The target was a lamin tail domain-containing protein from Mycolicibacterium.

Target sequence: MGAAYLERALINPVGPDPGHEAVVIGNRATTAVSLHGWRLVDRNGRESKLDAELAAGASAVIVLDGSGVQLGNSGGNLLLVDDRGTQVDSVTYSRIDADVVDRYVRFQR

Starting antibody Fv, numbered sequentially along each chain: VH: EVKLVESGGGLVAPGGSLKLSCAASGFTLSKYSMSWVRQTPEKRLEWVAYISKKRGRKYYPDTVKGRFTISRDNAKNTLYLQMSSLKSEDTAIYYCIRFRVGSDYWGQGTTLTVSS VL: DVLMTQTPLSLPVSLGDQASISCRSSQTDEDGILLQRFEWYLQKPGQSPKLLIYRASNRASGVPDRFSGSGSGTDFTLKISRVEAEDLGVYYCFQFLNAQFTFGGGTKLEIK

Structure prediction before any mutation:
């Protein structure tokens, strides 16, 4: 259980285009965490590079622009991988989670 | 050049029906999320319908749900708003909108008056 | 239902004044994402509304830098540093969250 963790996601956005999916990453530590060089990895092996700073106890919203990780409509899983290639967190989300309209859904663990 | 031209407004009795059209040119309508927004005589802006790009998922506020239907005809590049069970509160200028974050396009509007 | 409360409803100014308009959303923003879903529009007389600010603080194309937006949580502010005659009209805040698109009631910026 690393300091940084996958908290929740916007899987089914509604609104003005481009209507991006998003993932929230939290920091449960009492010290800041740099996500520089970390990445998200989806079920199909697509990756999104991260470059964010998380203060102690803070969260950051990572907007997915479609060029890397994509959150599937039928459910899926997501990995958080640090700059050394270590898997720091792993989560799943169901088709029911993906059907939640334009709201963040906490990941199943 | 992007253009959105609304038409089909007019005077309708309460309980009546009317279909608005929005002819789009300069872009392929099905590639964009579209909305209808109305402006009441009191100048309030109220969202009344949304249709997503491609798959055409539709959303409405409770004030019009069940009475209004947004649709599009991709072959005609035209967006529609079918309205039924019209009430005096539906009196407004109706705008067709292509919403994009950072850049939107609004039509000129078409006026619906619901009056006995 | 979401209520967007704008203050003031009417804002009389002299040209060259600074103007400030506030908007509060009744919707809980537990995820801190309303900043990305918040906009300001200006409607000049006889025209359709036009986008001024998107994502709470980004000026739309062609909008002068005397317009600035800010906010946090559910409280947002639009400022005009030096009002010009072309800035007169009705300003609307707007949010799109939880598949709801909600406008504020409007603030009329007008000459004293």
């Amino acid at each position: 259980m690393g300091a940084a963790y996958l908290e929740r996601a916007l899987i089914n956005p509604v609104g003005p285009d481009p209507g991006h999916e998003a993932v929230v990453i939290g920091n449960r530590a009492t010290t800041a965490v740099s996500l520089h060089g970390w990445r998200l990895v989806d079920r199909n092996g697509r990756e999104s590079k991260l470059d964010a700073e998380l203060a102690a106890g803070a969260s950051a919203v990572i907007v997915l622009d479609g060029s890397g990780v994509q959150l599937g409509n039928s459910g899926g899983n997501l990995l958080l991988v640090d700059d050394r290639g270590t898997q720091v967190d792993s989560v799943t989300y169901s088709r029911i989670d993906a059907d939640v309209v334009d709201r963040y859904v906490r990941f199943q663990r | 050049e992007v253009k959105l031209v609304e038409s089909g407004g007019g005077l309708v009795a309460p309980g009546g029906s009317l279909k608005l059209s929005c002819a789009a040119s300069g872009f392929t309508l099905s590639k964009y999320s579209m909305s209808w927004v109305r402006q009441t005589p009191e100048k309030r802006l109220e969202w009344v319908a949304y249709i997503s790009k491609k798959r055409g998922r539709k959303y409405y506020p409770d004030t019009v749900k069940g009475r209004f239907t947004i649709s599009r005809d991709n072959a005609k590049n035209t967006l529609y708003l079918q309205m039924s069970s019209l009430k005096s509160e539906d009196t407004a200028i109706y705008y067709c909108i292509r919403f994009r974050v950072g850049s939107d396009y609004w039509g000129q509007g078409t006026t619906l008056t619901v009056s006995s | 239902d979401v209520l967007m409360t704008q203050t003031p409803l009417s804002l009389p100014v002299s040209l060259g004044d600074q103007a400030s308009i506030s908007c509060r959303s009744s919707q809980t923003d537990e995820d801190g994402i309303l900043l990305q879903r918040f906009e300001w529009y200006l409607q000049k007389p006889g025209q359709s509304p036009k986008l001024l600010i998107y994502r709470a603080s980004n000026r739309a194309s062609g909008v002068p830098d005397r317009f600035s937006g800010s906010g946090s949580g559910t409280d947002f502010t639009l400022k005009i540093s030096r009002v010009e005659a072309e800035d007169l009209g009705v300003y609307y805040c707007f949010q799109f969250l939880n598949a709801q698109f909600t406008f504020g009631g409007g603030t009329k910026l007008e000459i004293k």

All structures and binding outcomes described here were computed rather than measured.

In the first round, the light p.Asn98Tyr variant was predicted to bind far better than the starting design, and it became the incumbent. This CDR-L3 residue kept its backbone hydrogen bond to target Asp102 and its packing on Arg103, while the ring added packing on Asp102, plausibly by covering more surface. Light Glu30 also gained a salt bridge to target Arg103 and light Asp31 a hydrogen bond to the target Tyr104 backbone, although light Ala99 lost its bond to Asp102.

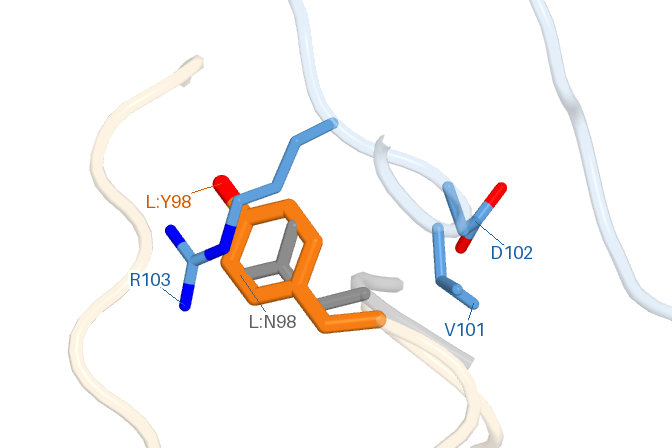
Light p.Asn98Tyr, with the old side chain in gray, the new one in orange and target Val101, Asp102 and Arg103 in blue. Dashes in these pictures mark polar contacts in a single prediction; the text counts only contacts that most of the models share.

When introduced into this incumbent, light p.Arg37Lys impaired predicted binding. In CDR-L1, lysine preserved the salt bridge to target Asp102 and added a hydrogen bond to the Val14 backbone, but heavy Phe99 lost its backbone bond to target Asp17. Positive charge alone thus seemed insufficient, and the broader guanidinium group of arginine may have positioned the interface better.

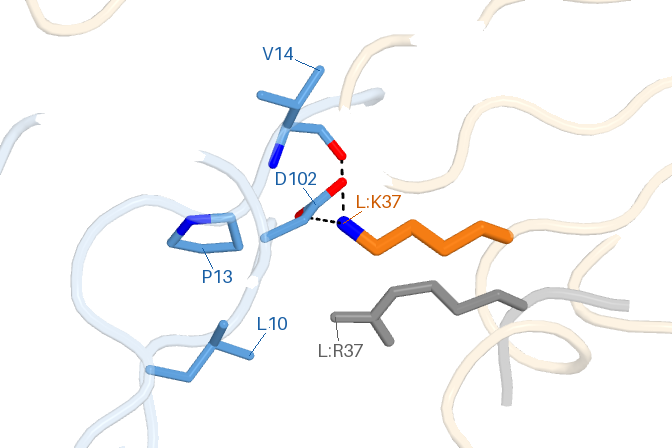
Light p.Arg37Lys with target Leu10, Pro13, Val14 and Asp102.

The heavy p.Phe99Ile variant, set against the incumbent, was modelled as a roughly equivalent binder and was not retained. Both CDR-H3 residues packed on target Pro16 and bonded backbone to backbone with Asp17, suggesting that a hydrophobic side chain sufficed without an aromatic ring.

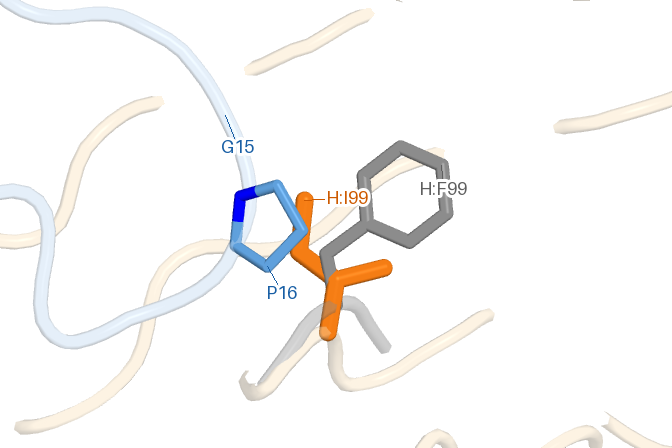
Heavy p.Phe99Ile with target Gly15 and Pro16.

For the light p.Glu30Asp variant, the interface was computed to bind about as well as before, so glutamate stayed. The shorter CDR-L1 side chain still formed the salt bridge with target Arg103, which apparently accommodated either acid.

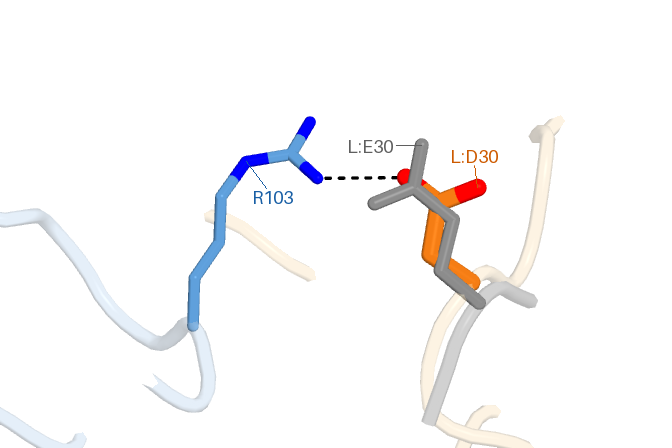
Light p.Glu30Asp with target Arg103.

Introducing heavy p.Lys53Ser improved predicted binding and produced a new incumbent. In CDR-H2, lysine had merely packed against target Asp17 without forming a salt bridge, whereas serine donated a hydrogen bond to it. Heavy Ser33 also gained a bond to the target Gly15 backbone. A short hydroxyl side chain probably fitted beside this carboxylate better than a long, flexible cation.

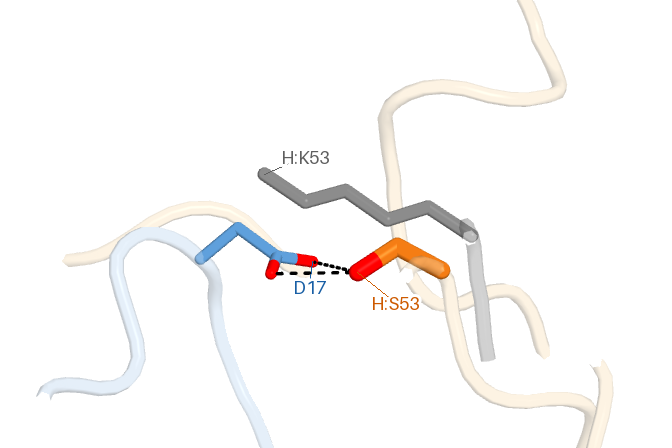
Heavy p.Lys53Ser with target Asp17.

Compared with that design, the heavy p.Ser33Gly variant was a weaker binder in the prediction. The CDR-H1 serine had hydrogen-bonded to target Asp17 and the Gly15 backbone, while glycine made no stable contact. Heavy Phe99 and Val101 lost their backbone bonds to Asp17 as well, suggesting that the serine helped hold this target loop against CDR-H3.

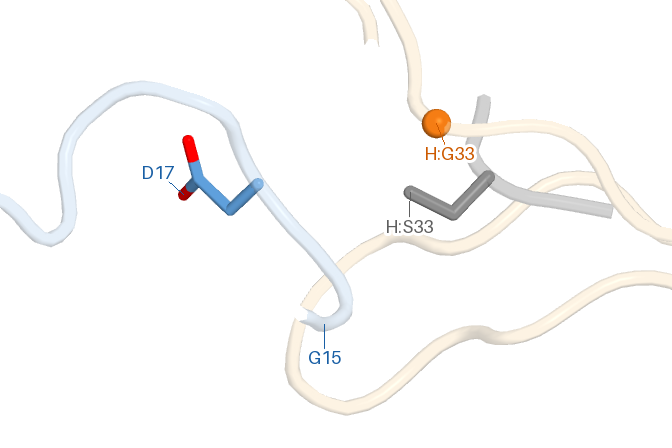
Heavy p.Ser33Gly with target Gly15 and Asp17.

With heavy p.Asp104Leu, the modelled interface bound far worse. The CDR-H3 aspartate had only grazed target Pro16, and leucine made no lasting contact, so direct interactions explained little. Heavy Ser33, Ser53 and Arg57 lost polar contacts with target Gly15, Asp17 and Asp99, respectively, which hinted that the aspartate supported the shape of the binding site.

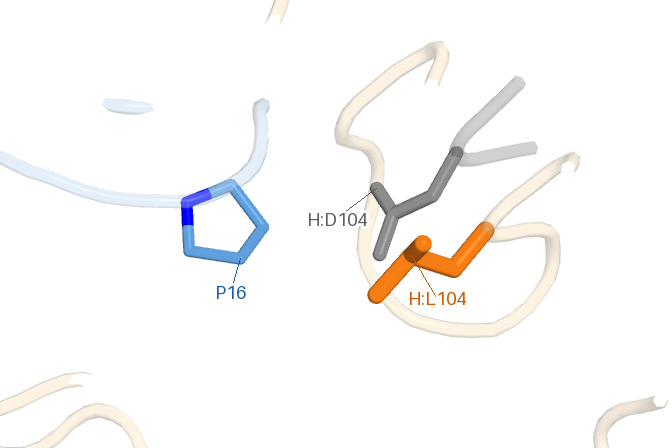
Heavy p.Asp104Leu with target Pro16.

Placed in the incumbent, light p.Arg37Ile severely impaired predicted binding, and the complex could not be modelled with confidence. Isoleucine could not supply the salt bridge that arginine had made to target Asp102. Together with the lysine result, this suggested a need for both the charge and the geometry of arginine.

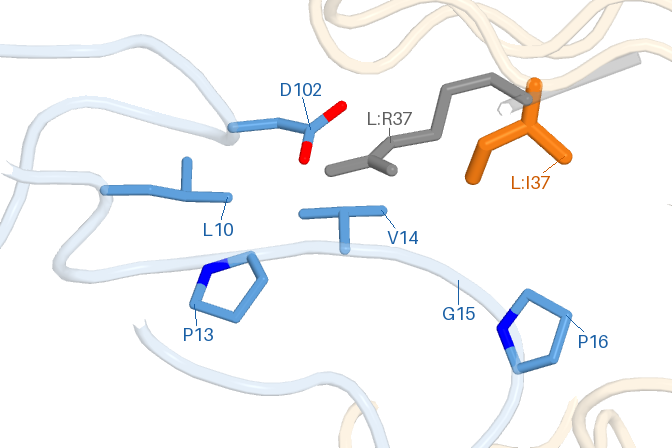
Light p.Arg37Ile, laid onto the earlier design's pose, with target Pro13, Val14, Pro16 and Asp102.

The heavy p.Tyr32Arg + p.Arg55Tyr variant was predicted to be a stronger binder than the incumbent and replaced it. Heavy position 32 in CDR-H1 remained at the margin of target Asp17, and position 55 in CDR-H2 still packed on target Asn73. Nearby, heavy Tyr50 and Tyr59 gained packing on target Gly15 and Val14, respectively, and heavy Arg57 a hydrogen bond to Asn12. This round alone could not apportion the benefit between the mutations.

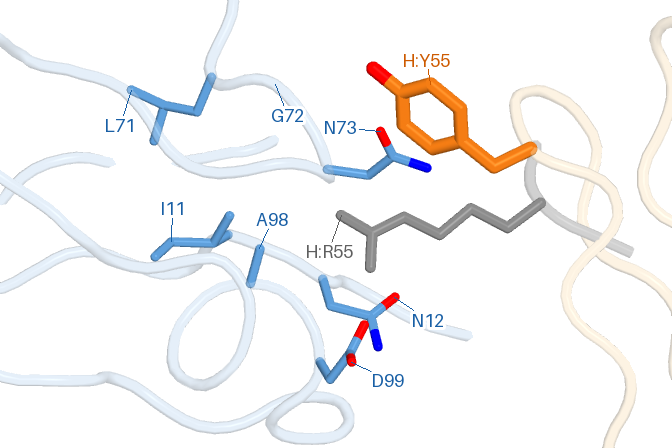
Heavy p.Arg55Tyr with target Asn12, Gly72, Asn73 and Asp99.

For heavy p.Arg100Asn + light p.Ala99Val, computed binding was far worse. The heavy CDR-H3 position stayed in only marginal contact with target Pro16 and Asp17, while the light CDR-L3 valine kept alanine's packing on target Val14 and also reached Val101. Heavy Ser33 and Arg57 lost their bonds to the backbones of target Gly15 and Ala98. Either the lost charge near Asp17 or the added bulk could have been responsible.

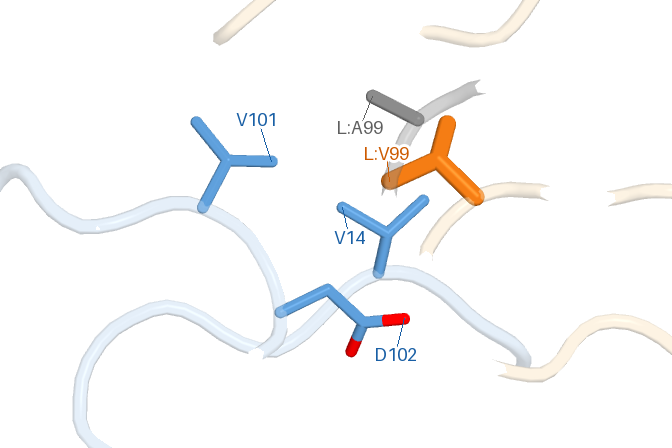
Light p.Ala99Val with target Val14, Val101 and Asp102.

On its own, light p.Leu97Phe greatly impaired predicted binding. Both CDR-L3 residues only brushed target Asp102, so their own contacts did not explain the loss. The larger ring may have shifted neighbouring loops: light Asp31 and heavy Arg57 lost bonds to the backbones of target Tyr104 and Ala98, although light Ala99 regained its bond to Asp102.

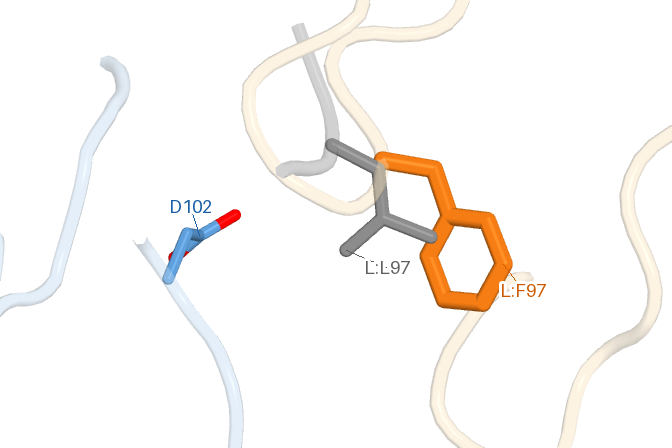
Light p.Leu97Phe with target Asp102.

Against the incumbent, the heavy p.Tyr50Leu variant was an approximately equivalent binder in the model and was not adopted. The CDR-H2 tyrosine had packed on target Val14 and Gly15 and hydrogen-bonded to the Gly15 backbone, whereas leucine scarcely reached either. New packing of light Phe101 on Gly15 may have compensated.

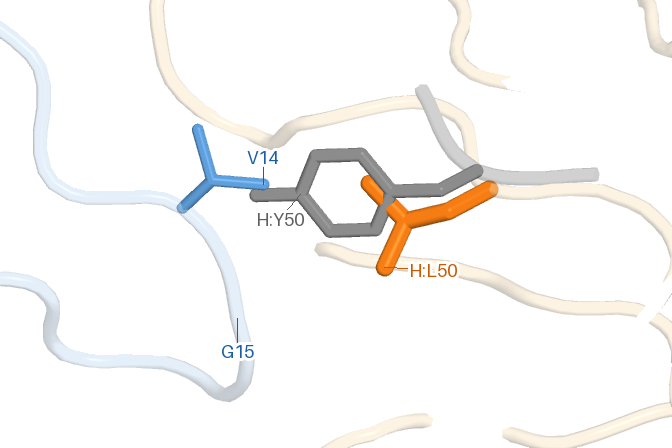
Heavy p.Tyr50Leu with target Val14 and Gly15.

The interface of the heavy p.Val101Asp variant was predicted to bind worse. The CDR-H3 backbone bond to target Asp17 survived, but valine's packing on Pro16, Asp17 and Pro18 disappeared, as did the heavy Ser33 bond to Gly15. A carboxylate was probably ill suited to a surface of proline rings flanking another acid.

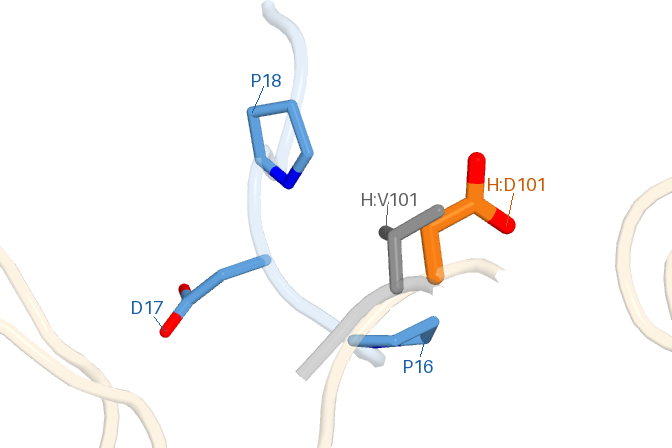
Heavy p.Val101Asp with target Pro16, Asp17 and Pro18.

When introduced, light p.Asp31Gly sharply reduced computed binding. The CDR-L1 aspartate had packed on target Tyr104 and hydrogen-bonded to its backbone, and glycine maintained neither interaction. The loss of this anchor, perhaps compounded by greater loop flexibility, was the likely cause.

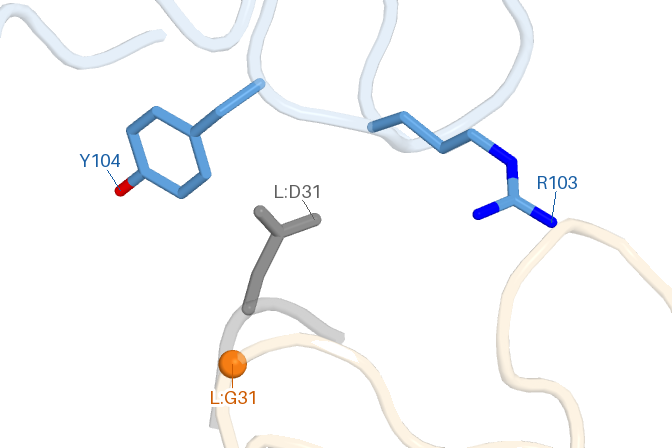
Light p.Asp31Gly with target Arg103 and Tyr104.

The heavy p.Ser33Val + p.Tyr59Glu variant was modelled as a weaker binder than the incumbent. Valine packed on target Asp17 and kept the backbone bond to it, but lacked serine's other hydrogen bonds to Asp17 and Gly15. In CDR-H2, glutamate retained packing on target Val101 while giving up tyrosine's bond to Asn12 and packing on Val14. Both mutations removed interactions, so neither could be singled out.

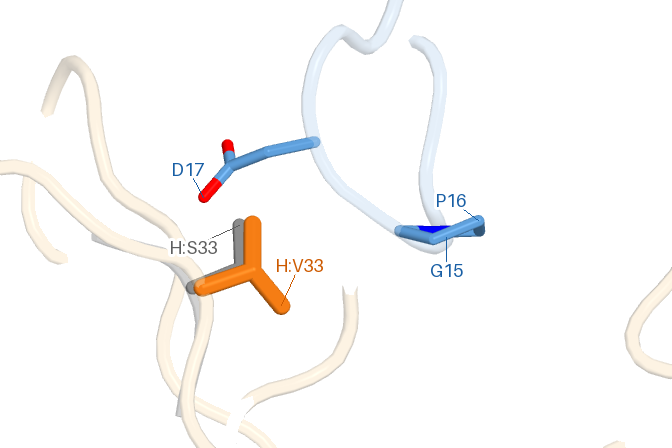
Heavy p.Ser33Val with target Gly15, Pro16 and Asp17.

For the reversion heavy p.Arg32Tyr, predicted binding was worse. Because heavy Tyr55 remained, this isolated a contribution from Arg32 within the earlier pair. Neither residue made more than glancing contact with target Asp17, so longer-range attraction to that acid was a possible explanation, though the contacts did not establish it.

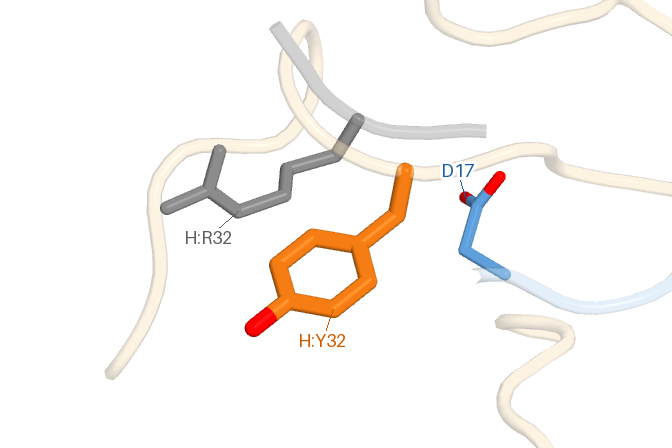
Heavy p.Arg32Tyr with target Asp17.

Introduced together, heavy p.Tyr59Ser + light p.Leu97Val greatly impaired modelled binding. Serine lost the tyrosine's contacts with target Asn12, Val14 and Val101, while valine, like leucine, hardly touched target Asp102. Light Asp31 and heavy Ser33 also lost their bonds to the target Tyr104 and Gly15 backbones. The missing ring was a plausible cause, but light position 97 had already proved sensitive.

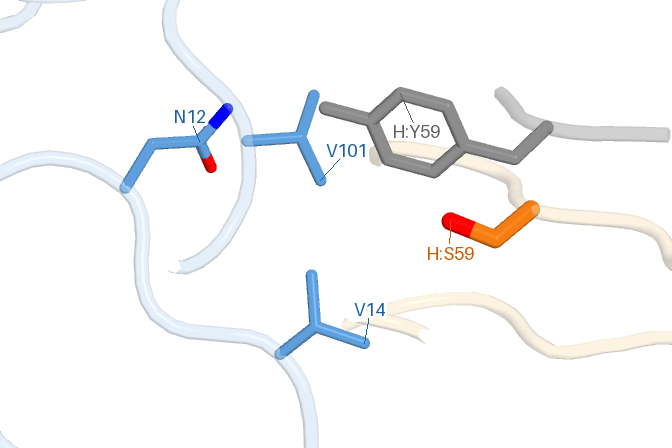
Heavy p.Tyr59Ser with target Asn12, Val14 and Val101.

The heavy p.Val101Leu + light p.Tyr98Arg variant was predicted to be about equivalent to the incumbent and was not retained. Leucine kept the backbone bond to target Asp17 but packed only on Pro16. Arginine kept the backbone bond to target Asp102 and packing on Arg103, despite the neighbouring like charge, but lost packing on Asp102. Bulky side chains capable of packing may have sufficed at both sites, although opposing effects could not be excluded.

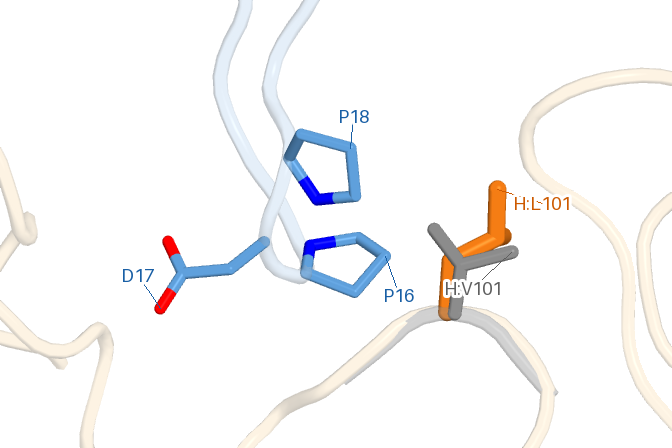
Heavy p.Val101Leu with target Pro16, Asp17 and Pro18.

The best design overall therefore carried heavy p.Tyr32Arg + p.Lys53Ser + p.Arg55Tyr and light p.Asn98Tyr. Its interface was confidently modelled, and it was predicted to bind far better than the starting design.

Final sequence: VH: EVKLVESGGGLVAPGGSLKLSCAASGFTLSKRSMSWVRQTPEKRLEWVAYISSKYGRKYYPDTVKGRFTISRDNAKNTLYLQMSSLKSEDTAIYYCIRFRVGSDYWGQGTTLTVSS VL: DVLMTQTPLSLPVSLGDQASISCRSSQTDEDGILLQRFEWYLQKPGQSPKLLIYRASNRASGVPDRFSGSGSGTDFTLKISRVEAEDLGVYYCFQFLYAQFTFGGGTKLEIK

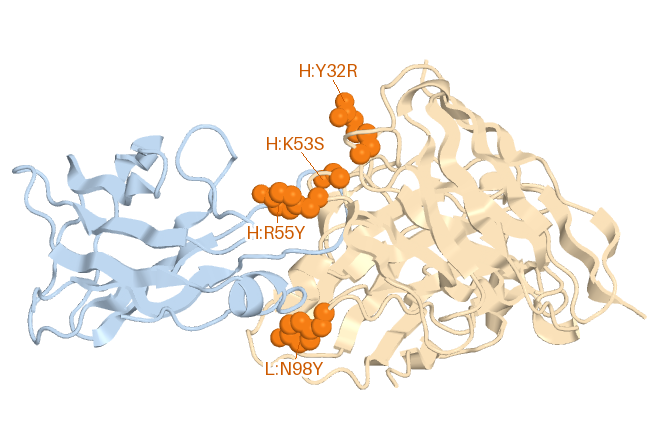
The final complex, with the target in pale blue, the binder in pale orange and side chains that differ from the start as orange spheres.

The predictions favored a binder that gripped two target loops. Around target Asn12 to Pro18, they favored small hydrogen-bond donors at heavy Ser33 and Ser53 facing Asp17, and hydrophobic side chains at heavy 99 and 101 against the prolines, with their backbones bonded to Asp17. Arginine was preferred at heavy 32. Heavy Arg57 and Tyr59 linked target Asn12 to the Asp99 to Val101 stretch, whereas heavy Tyr50 was replaceable by leucine. Along target Asp102 to Tyr104, the predictions favored arginine at light 37, aspartate at light 31, either acid at light 30 and a large residue such as tyrosine at light 98.

They disfavored glycine at heavy 33 or light 31, an acid at heavy 101, and even conservative replacement of light Arg37. Heavy Asp104 and light Leu97 were also best left intact despite their minimal target contact, as, less certainly, were heavy Tyr59, heavy Arg100 and light Ala99, which were changed only in pairs.